# Shaping a nanobody against an MGMT family protein

An arginine stands out at this site on an MGMT family protein, a positive charge on a helix otherwise lined with acidic and hydrophobic side chains. Every structure here, and every verdict on binding, comes from a computer's prediction rather than from measurement.

Target: MVSAATIKEAVYLVVAAIPSGHVMTYGDIAAMAGWPGRARMVGQLLGSLPEDTQLPWWRVVNAGRTISRRGLTGHDDLQRLILVEEGVTFETNHKIPLRYFYRPASVG

Starting nanobody: QVQLVESGGGLVQPGGSLRLSCAASGFTDDDFIWGWYRQAPGKQRELVARFVHHIYRKYADSVKGRFTISGDNAKNTVYLQMNSLKPEDTAVYYCNAQEYDDDSDTLGGEYWGQGTQVTVSS

Modelled complex:
């Protein structure tokens, strides 16, 4: 029987492994953590992170290779700002080029 | 118009501590990346720490574990706590704010303070 704490730990390990200047989608994280098809669960887990977390949640993006734009203030775009600081160059439509997507190495 | 004023520099012995402050005023609605840089005599200005809104912190390798950047939004102030100071930390320290343009996702213009001298000497 798999507990919520075990699922959370697996997701956090995958996110922690994303290098600076790289991203993964919610779905890729779910699959890598052993829970393919559970992208919404990953989003809920990351949304519950404390404000002072060391986990690099800003490196997680949607399947469209974008970060959702809300009708809120510019501060809701802090994720794009942090990715630019890490060296990501966005396309003009705020889409992240595929070269920034992290593909963890396979164990041989 | 954004204005940055540093304070807290001084003379300290090796192993000592200082806390630098950067009082900021004249903010716009733009997002900013905050930072501390330093320049020793005869050297180029170098990054010490960068700070985005309590979320993201980046440090030069030479200061990791000894220096901490932080902010106090109520006072519009950014701090640099410097512990275990070494003679190699002797420099003028500058506060920096860099604009972010969220339409183009690019970093923009920078604002600099006048600097505060830190001297680490026995």
């Amino acid at each position: 029987m798999v507990s919520a704490a075990t699922i959370k730990e697996a997701v956090y390990l995958v996110v922690a492994a994303i290098p600076s200047g790289h991203v993964m989608t919610y779905g890729d994280i779910a699959a890598m953590a052993g829970w393919p098809g559970r992208a919404r669960m990953v989003g809920q887990l990351l949304g519950s992170l404390p404000e002072d977390t060391q986990l690099p949640w800003w490196r997680v993006v949607n399947a469209g290779r974008t970060i959702s734009r809300r009708g809120l203030t510019g501060h809701d775009d802090l994720q794009r700002l942090i990715l630019v600081e890490e060296g990501v160059t966005f396309e003009t439509n705020h889409k992240i080029p595929l070269r920034y997507f992290y593909r963890p190495a396979s164990v041989g | 118009q954004v204005q940055l004023v540093e304070s807290g520099g001084g003379l300290v012995q090796p192993g000592g501590s200082l806390r630098l402050s950067c009082a900021a005023s004249g903010f716009t609605d733009d997002d900013f990346i905050w930072g501390w840089y330093r320049q020793a005599p005869g050297k180029q200005r170098e990054l010490v720490a960068r700070f985005v809104h309590h979320i993201y912190r980046k440090y030069a390798d030479s200061v990791k574990g000894r220096f901490t950047i932080s902010g106090d939004n109520a006072k519009n102030t950014v701090y640099l706590q410097m512990n275990s100071l070494k003679p190699e930390d002797t420099a003028v320290y500058y506060c920096n704010a860099q604009e972010y343009d969220d339409d183009s996702d690019t970093l923009g213009g920078e604002y600099w303070g006048q600097g505060t001298q830190v001297t680490v000497s026995s």

Numbering runs sequentially along each chain, without an antibody scheme. All mutations are in the binder, and each mutant is built on and compared with the best design so far.

## Tyr56→Gln, Tyr100→Pro, Asp105→His, Leu107→Met

Binder Tyr56, Tyr100 and Leu107 lie against the target helix, while Asp105 forms a salt bridge with target Arg80. Can all four change at once?

The mutant ranks far worse, with no reliable placement on the target. Lost aromatic packing and lost charge may both contribute.

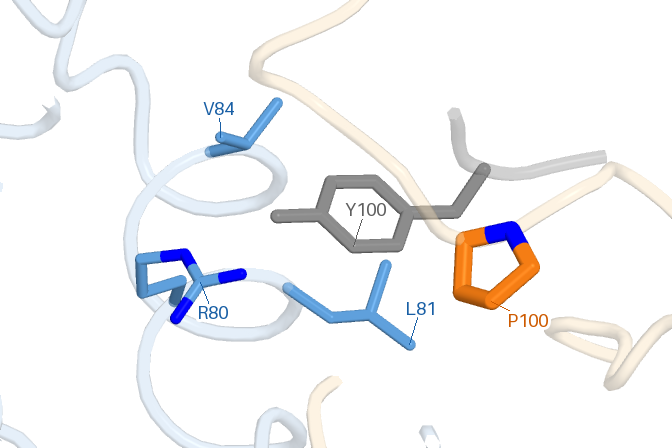
Tyr100→Pro, overlaid on the earlier pose, with the old side chain gray, the new one orange and target Arg80, Leu81 and Val84 blue. In every panel, a dashed line is a polar contact in that particular model; a bond that most other predictions lack is treated as absent in the text.

## Asp31→Tyr, Ile33→Leu, Tyr56→Thr, Tyr100→Phe

Binder Ile33 and Tyr100 touch target Leu81, which Asp31 grazes, and Tyr56 meets target Trp58, Ile82, Glu85 and Glu86. What does reshaping these four do?

It is expected to reduce affinity sharply. The pose is uncertain, and no single mutation can be blamed.

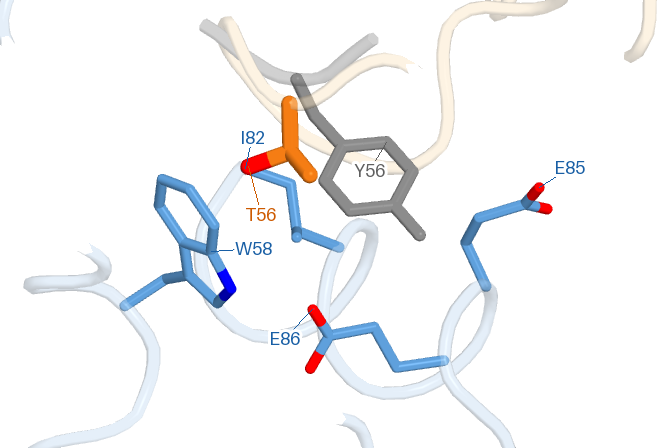
Tyr56→Thr, overlaid on the earlier pose beside target Trp58, Ile82, Glu85 and Glu86.

## Asp31→Leu

Binder Asp31, in CDR1, just brushes target Leu78 and Leu81. Would a leucine suit those neighbours?

The change is predicted to be deleterious. No dependable pose shows why, but hydrophobicity alone seems insufficient here.

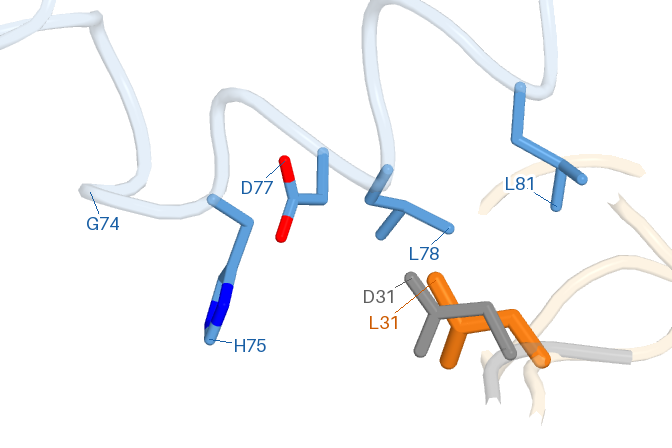
Asp31→Leu near target Asp77, Leu78 and Leu81.

## Asp31→His

What if histidine replaces that same loosely engaged aspartate?

This mutant ranks better and is carried forward. His31 hydrogen-bonds to target Asp77, and binder Ile55 gains contact with target Leu78. Leucine also removes the negative charge, so the benefit probably comes from offering the target's acid a hydrogen-bond donor.

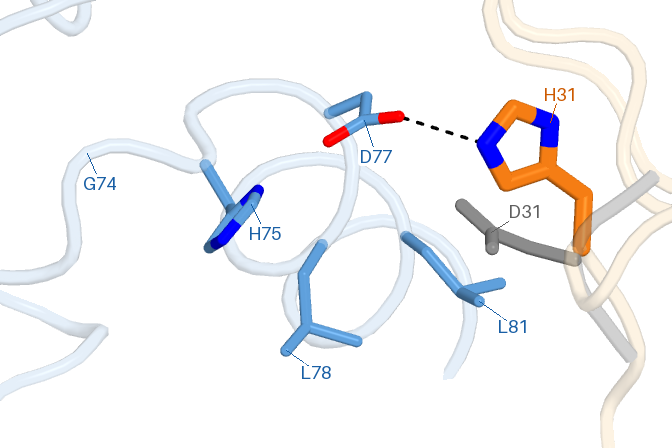
Asp31→His near target Asp77, Leu78 and Leu81.

## Leu107→Phe

Binder Leu107, in CDR3, rests on target Val84. How does phenylalanine fare there?

It is predicted to diminish binding greatly, leaving the pose unresolved. A broad, rigid ring may not fit where leucine does.

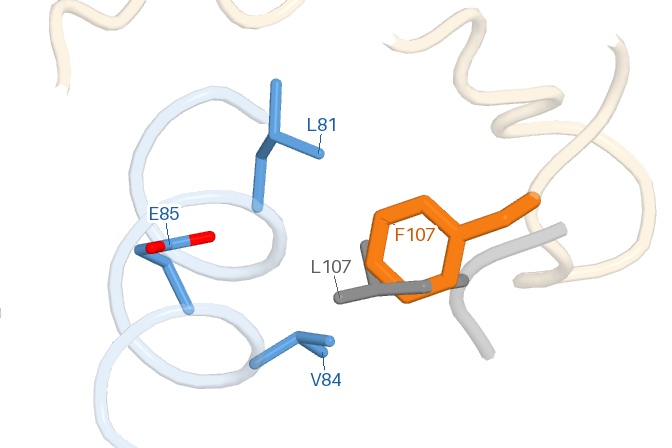
Leu107→Phe near target Leu81, Val84 and Glu85.

## Asp102→Glu, Asp105→Gly

Binder Asp102 sits near the like-charged target Asp77, its backbone hydrogen-bonded to target Arg80. Binder Asp105 engages target Arg80, Phe90 and His94. What follows from lengthening the first acid and removing the second?

The pair ranks far worse. The geometry is unclear, but glycine cannot keep the salt bridge, a plausible cost.

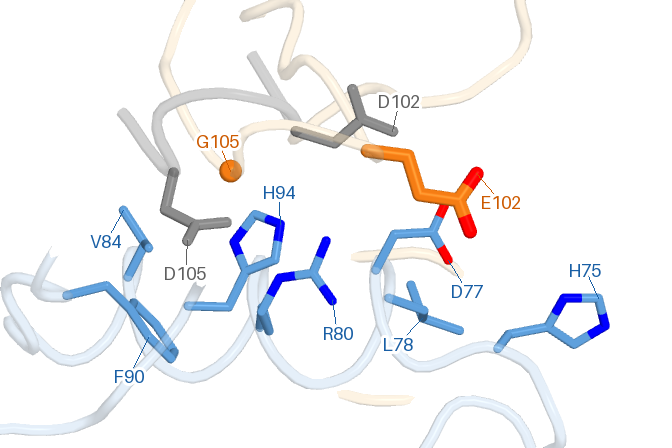
Asp102→Glu and Asp105→Gly, overlaid on the earlier pose beside target Asp77, Arg80, Phe90 and His94.

## Tyr100→Phe, Asp102→Ala, Asp105→Ala, Leu107→Pro

Binder Tyr100 and Leu107 share target Val84, and both aspartates contact target Arg80. Can these CDR3 positions all be nonpolar?

Expected affinity drops steeply, and no clear pose emerges. Alanine forfeits the salt bridge, and proline may distort the loop.

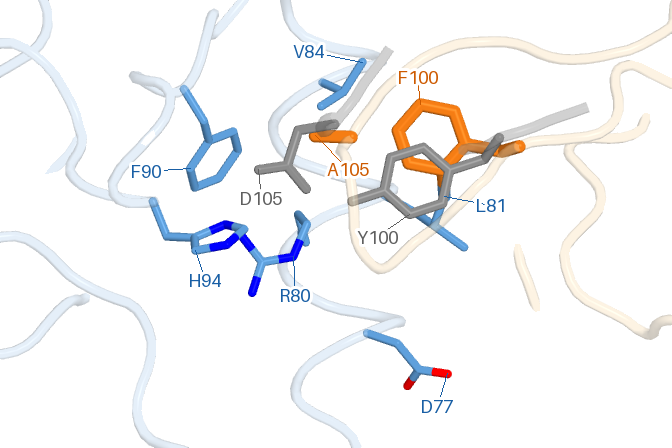
Asp105→Ala and Tyr100→Phe near target Arg80, Leu81, Val84 and His94.

## Phe32→Leu, Tyr56→Phe, Tyr100→Arg, Asp105→Phe

Binder Phe32 skims target Leu81, both tyrosines lean on the helix, and Asp105 pairs with target Arg80. What if rings and charges are redistributed?

The result is predicted to be strongly deleterious. Without a trustworthy pose, repulsion between a more positive CDR3 and target Arg80 is only a guess.

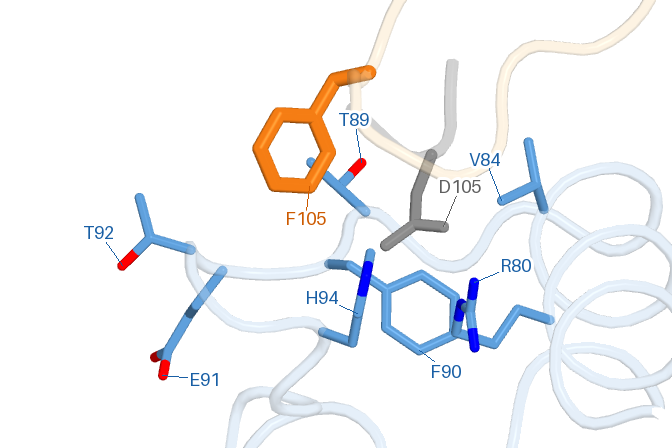
Asp105→Phe, overlaid on the earlier pose beside target Arg80, Phe90 and His94.

## Arg50→Ala, Ile55→Gly

In CDR2, Arg50 forms a salt bridge with target Glu85, and Ile55 nestles against target Trp57, Trp58, Leu78 and Ile82. Can both be trimmed?

The mutant ranks far worse and cannot be placed reliably. Losing the ion pair, the hydrophobic packing or both could explain it.

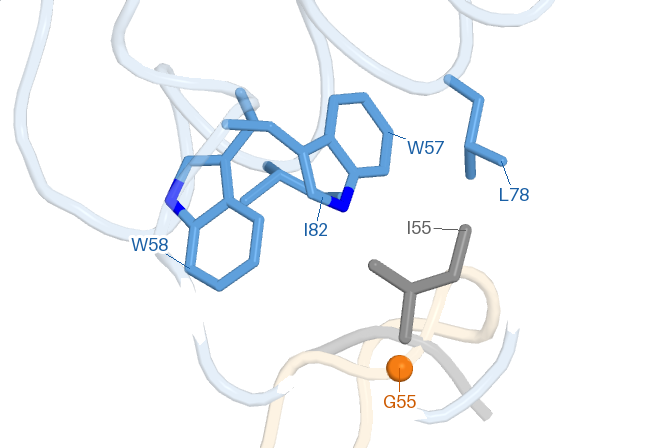
Ile55→Gly, overlaid on the earlier pose beside target Trp57, Trp58, Leu78 and Ile82.

## His53→Asp, Tyr100→Phe, Asp105→Ile, Leu107→Phe

Binder His53 touches target Leu78, while the three CDR3 residues cover target Arg80, Leu81 and Val84. How does a new acid combine with a greasier CDR3?

Predicted binding diminishes greatly, with no settled pose. Leu107→Phe, already unfavorable alone, may be enough to account for that.

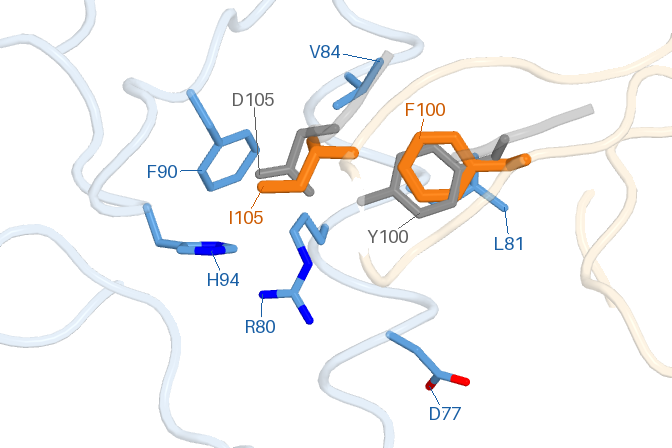
Asp105→Ile and Tyr100→Phe near target Arg80, Leu81, Val84 and His94.

## Arg50→Tyr, Asp105→Ser

These binder residues form salt bridges with target Glu85 and Arg80, respectively. Can neutral hydroxyl groups stand in?

The swap is expected to reduce affinity severely. The pose is doubtful, but hydroxyls presumably fail to replace at least one ion pair.

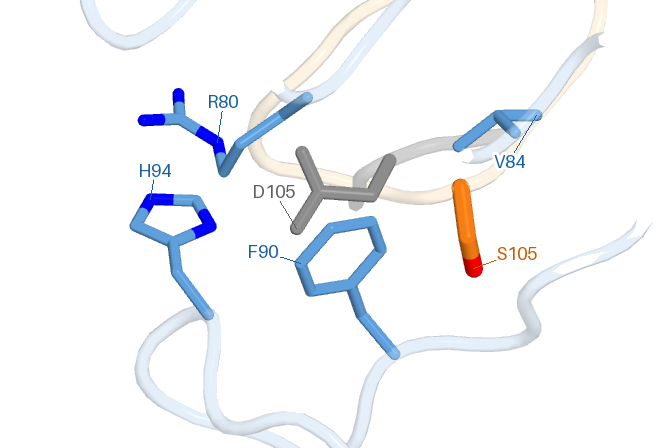
Asp105→Ser, overlaid on the earlier pose beside target Arg80, Phe90 and His94.

## Phe32→Met, Tyr56→Asn, Asp105→Gly, Leu107→Tyr

Binder Phe32 hardly reaches the target, whereas Tyr56, Asp105 and Leu107 meet target Trp58, Arg80 and Val84, respectively. What comes of replacing them together?

This combination ranks far worse and lacks a convincing pose. Three established contact residues change, so the cause stays open.

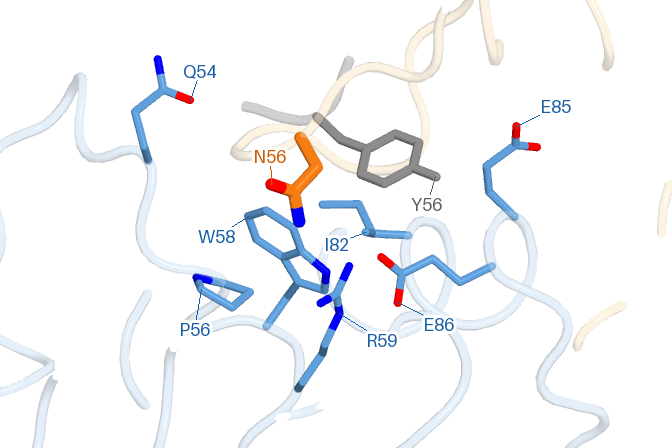
Tyr56→Asn, overlaid on the earlier pose beside target Trp58, Ile82, Glu85 and Glu86.

## His31→Arg, Phe32→Tyr, Trp34→Met, Asp102→Glu

Binder His31 hydrogen-bonds to target Asp77, with Asp102 nearby, while Phe32 and Trp34 make little or no contact. How does this set of mutations fare?

It is expected to enhance affinity, and all four are kept. Arg31 forms a salt bridge with target Asp77 and lies against target Leu78. Tyr32 and Met34 make no lasting contact. Glu102 remains near target Asp77 but loses the backbone hydrogen bond, and binder Tyr100 lets go of target Val84. The new ion pair is the likeliest benefit, though no mutant isolates it.

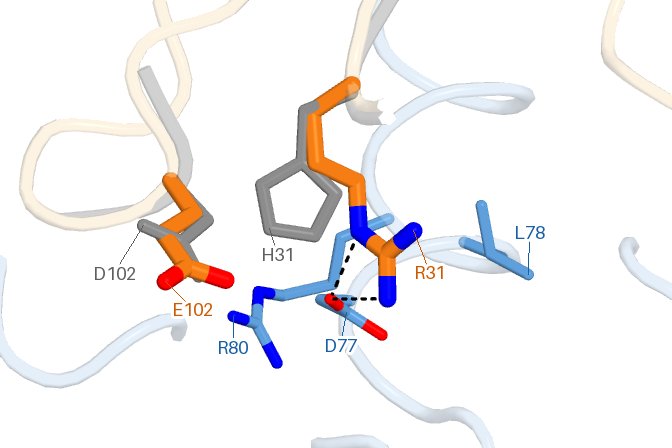
His31→Arg and Asp102→Glu near target Asp77, Leu78 and Arg80.

## Ile33→Leu, Tyr56→Arg, Tyr100→Phe, Asp103→Glu

Binder Ile33 and Tyr100 touch target Leu81, Asp103 grazes target His94, and Tyr56 borders target Glu85 and Glu86. Would arginine suit those acids, alongside three conservative swaps?

The set is predicted to be highly deleterious, and its placement is uncertain. Perhaps arginine cannot reproduce the ring's packing against target Trp58 and Ile82.

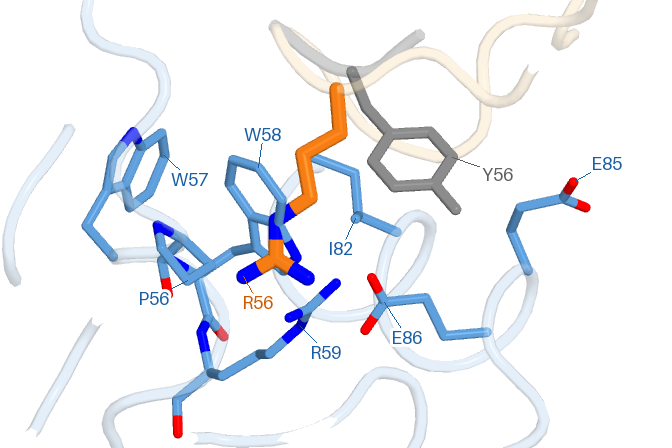
Tyr56→Arg, overlaid on the earlier pose beside target Trp58, Ile82, Glu85 and Glu86.

## Asp105→Gly

Binder Asp105 pairs with target Arg80, rests against Phe90 and hydrogen-bonds to His94. What happens when only this side chain goes?

The mutant ranks far worse, with no credible pose. This time the loss belongs to one position, probably because those contacts vanish, although glycine may also loosen the loop.

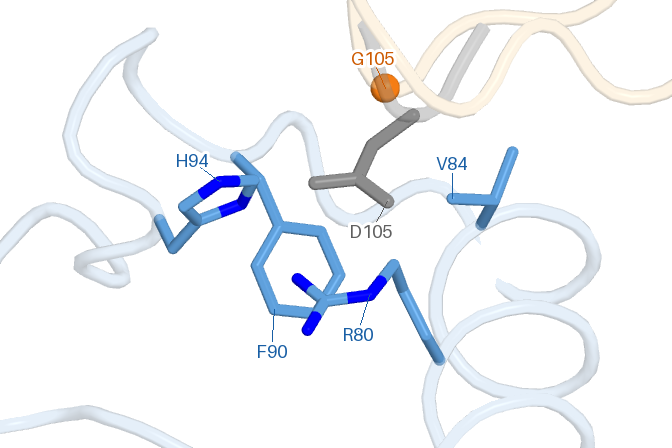
Asp105→Gly near target Arg80, Phe90 and His94.

## Arg50→Asn, Asp103→Gln

Binder Arg50 pairs with target Glu85, and Asp103 lightly touches target His94. What if both become neutral amides?

The change is predicted to be neutral and is not carried forward. Asn50 hydrogen-bonds to target Glu85, Gln103 stays marginal, and binder Tyr100 picks up target Asp77. A hydrogen bond may therefore be able to replace this salt bridge.

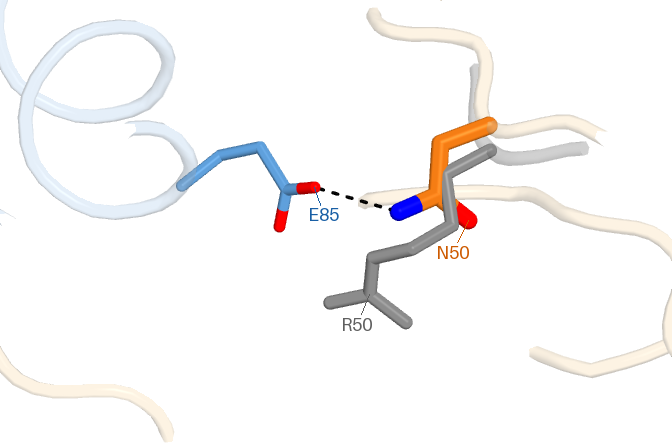
Arg50→Asn near target Glu85.

## Arg50→Gln, Tyr100→Asp, Asp105→Tyr, Leu107→Phe

These binder positions meet target Glu85, Leu81, Arg80 and Val84, respectively. How does another amide at position 50 do with a remodelled CDR3?

Modelled binding falls sharply, and the pose is undetermined. The earlier single mutants make positions 105 and 107 the leading suspects.

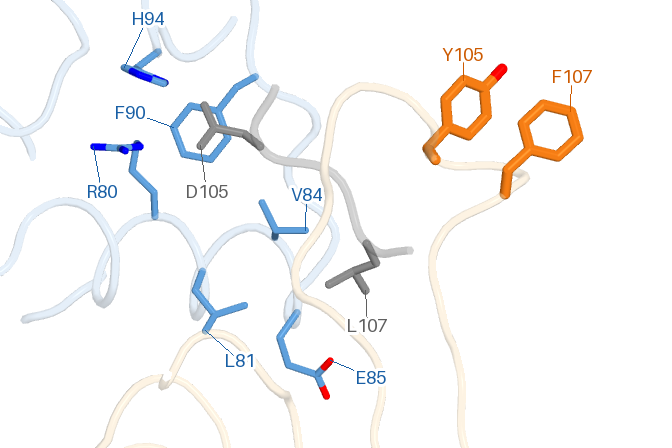
Asp105→Tyr and Leu107→Phe, overlaid on the earlier pose beside target Arg80, Val84, Phe90 and His94.

## Tyr100→Phe, Glu102→Lys

Binder Tyr100 rests on target Leu81, and Glu102 sits near target Asp77. What does dropping a hydroxyl and reversing a charge achieve?

The pair is predicted to boost binding, giving a new best design so far. Phe100 covers target Arg80, Leu81 and Val84. Lys102 lies against target Asp77 and makes a backbone hydrogen bond to target Arg80, against which binder Asp105 now also packs. Relief of charge repulsion and closer ring packing may both help, but their shares cannot be separated.

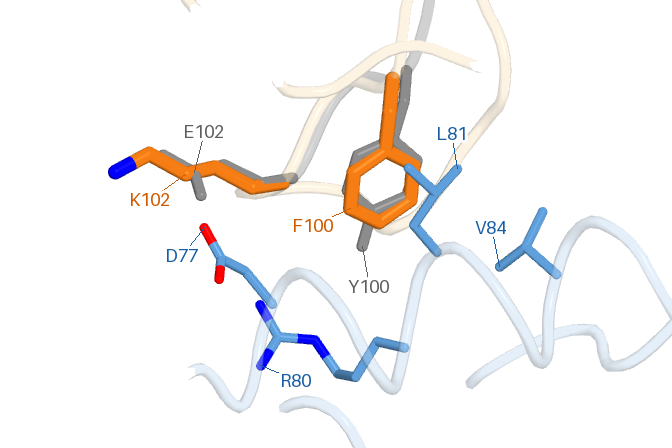
Tyr100→Phe and Glu102→Lys near target Asp77, Arg80, Leu81 and Val84.

## Ile33→Leu, Arg50→Ile, Tyr56→Gly, Phe100→Tyr

Binder Ile33, Arg50 and Tyr56 all touch target Glu85, while Phe100 lies along the helix. Can that cluster change as tyrosine returns to position 100?

The mutant ranks far worse and is set aside. No firm pose explains it, though removing the ring at position 56 plausibly leaves a gap.

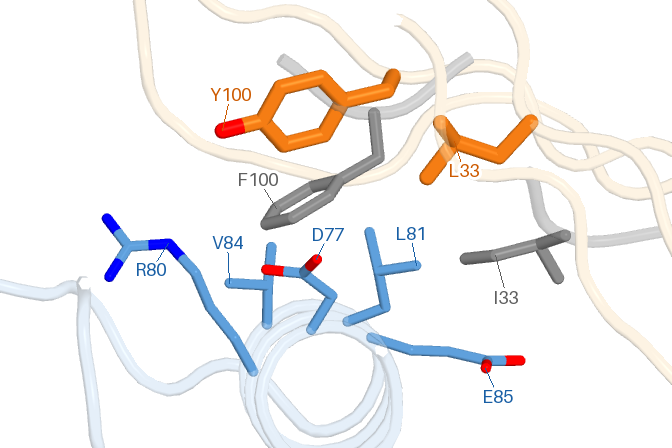
Phe100→Tyr and Ile33→Leu near target Arg80, Leu81, Val84 and Glu85.

## What this target wants

The best design overall carries Asp31→Arg, Phe32→Tyr, Trp34→Met, Tyr100→Phe and Asp102→Lys. It ranks far better than the start, and its interface is predicted with confidence.

Final nanobody: QVQLVESGGGLVQPGGSLRLSCAASGFTDDRYIMGWYRQAPGKQRELVARFVHHIYRKYADSVKGRFTISGDNAKNTVYLQMNSLKPEDTAVYYCNAQEFDKDSDTLGGEYWGQGTQVTVSS

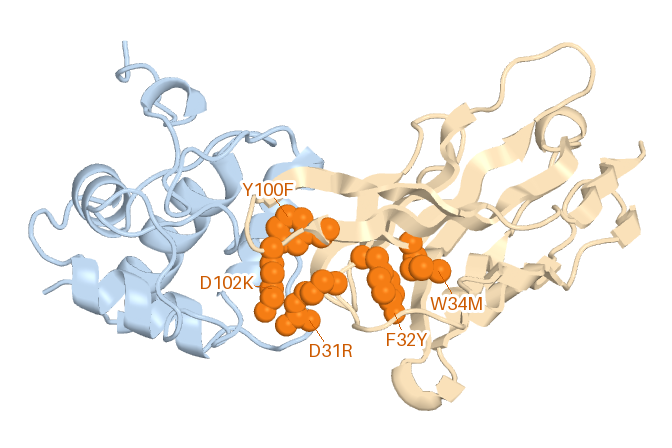
The final complex, with the target pale blue, the binder pale orange and side chains that differ from the start as orange spheres.

The predictions favor matched charges around a hydrophobic center. Binder Asp105 answers target Arg80 and His94, and every mutant lacking it ranks far worse. Near target Asp77, they favor histidine or arginine at binder position 31, and lysine over an acid at 102, at least alongside Phe100. Target Glu85 appears to accept either arginine or asparagine at binder position 50.

In the center, binder Ile33, Val52, His53, Phe100 and Leu107 cover the helix, while Ile55 and Tyr56 extend the packing to target Trp58. At the rim, binder His54 hydrogen-bonds to target Glu51. Keeping Ile33, Ile55 and Tyr56 looks prudent, although they change only in combinations.

The predictions argue against leucine at binder position 31, phenylalanine at 107 and removing the acid at 105. They also discourage replacing many contact residues at once, which can hide an acceptable mutation: Tyr100→Phe appears in several poorly ranked mutants and in the best design too.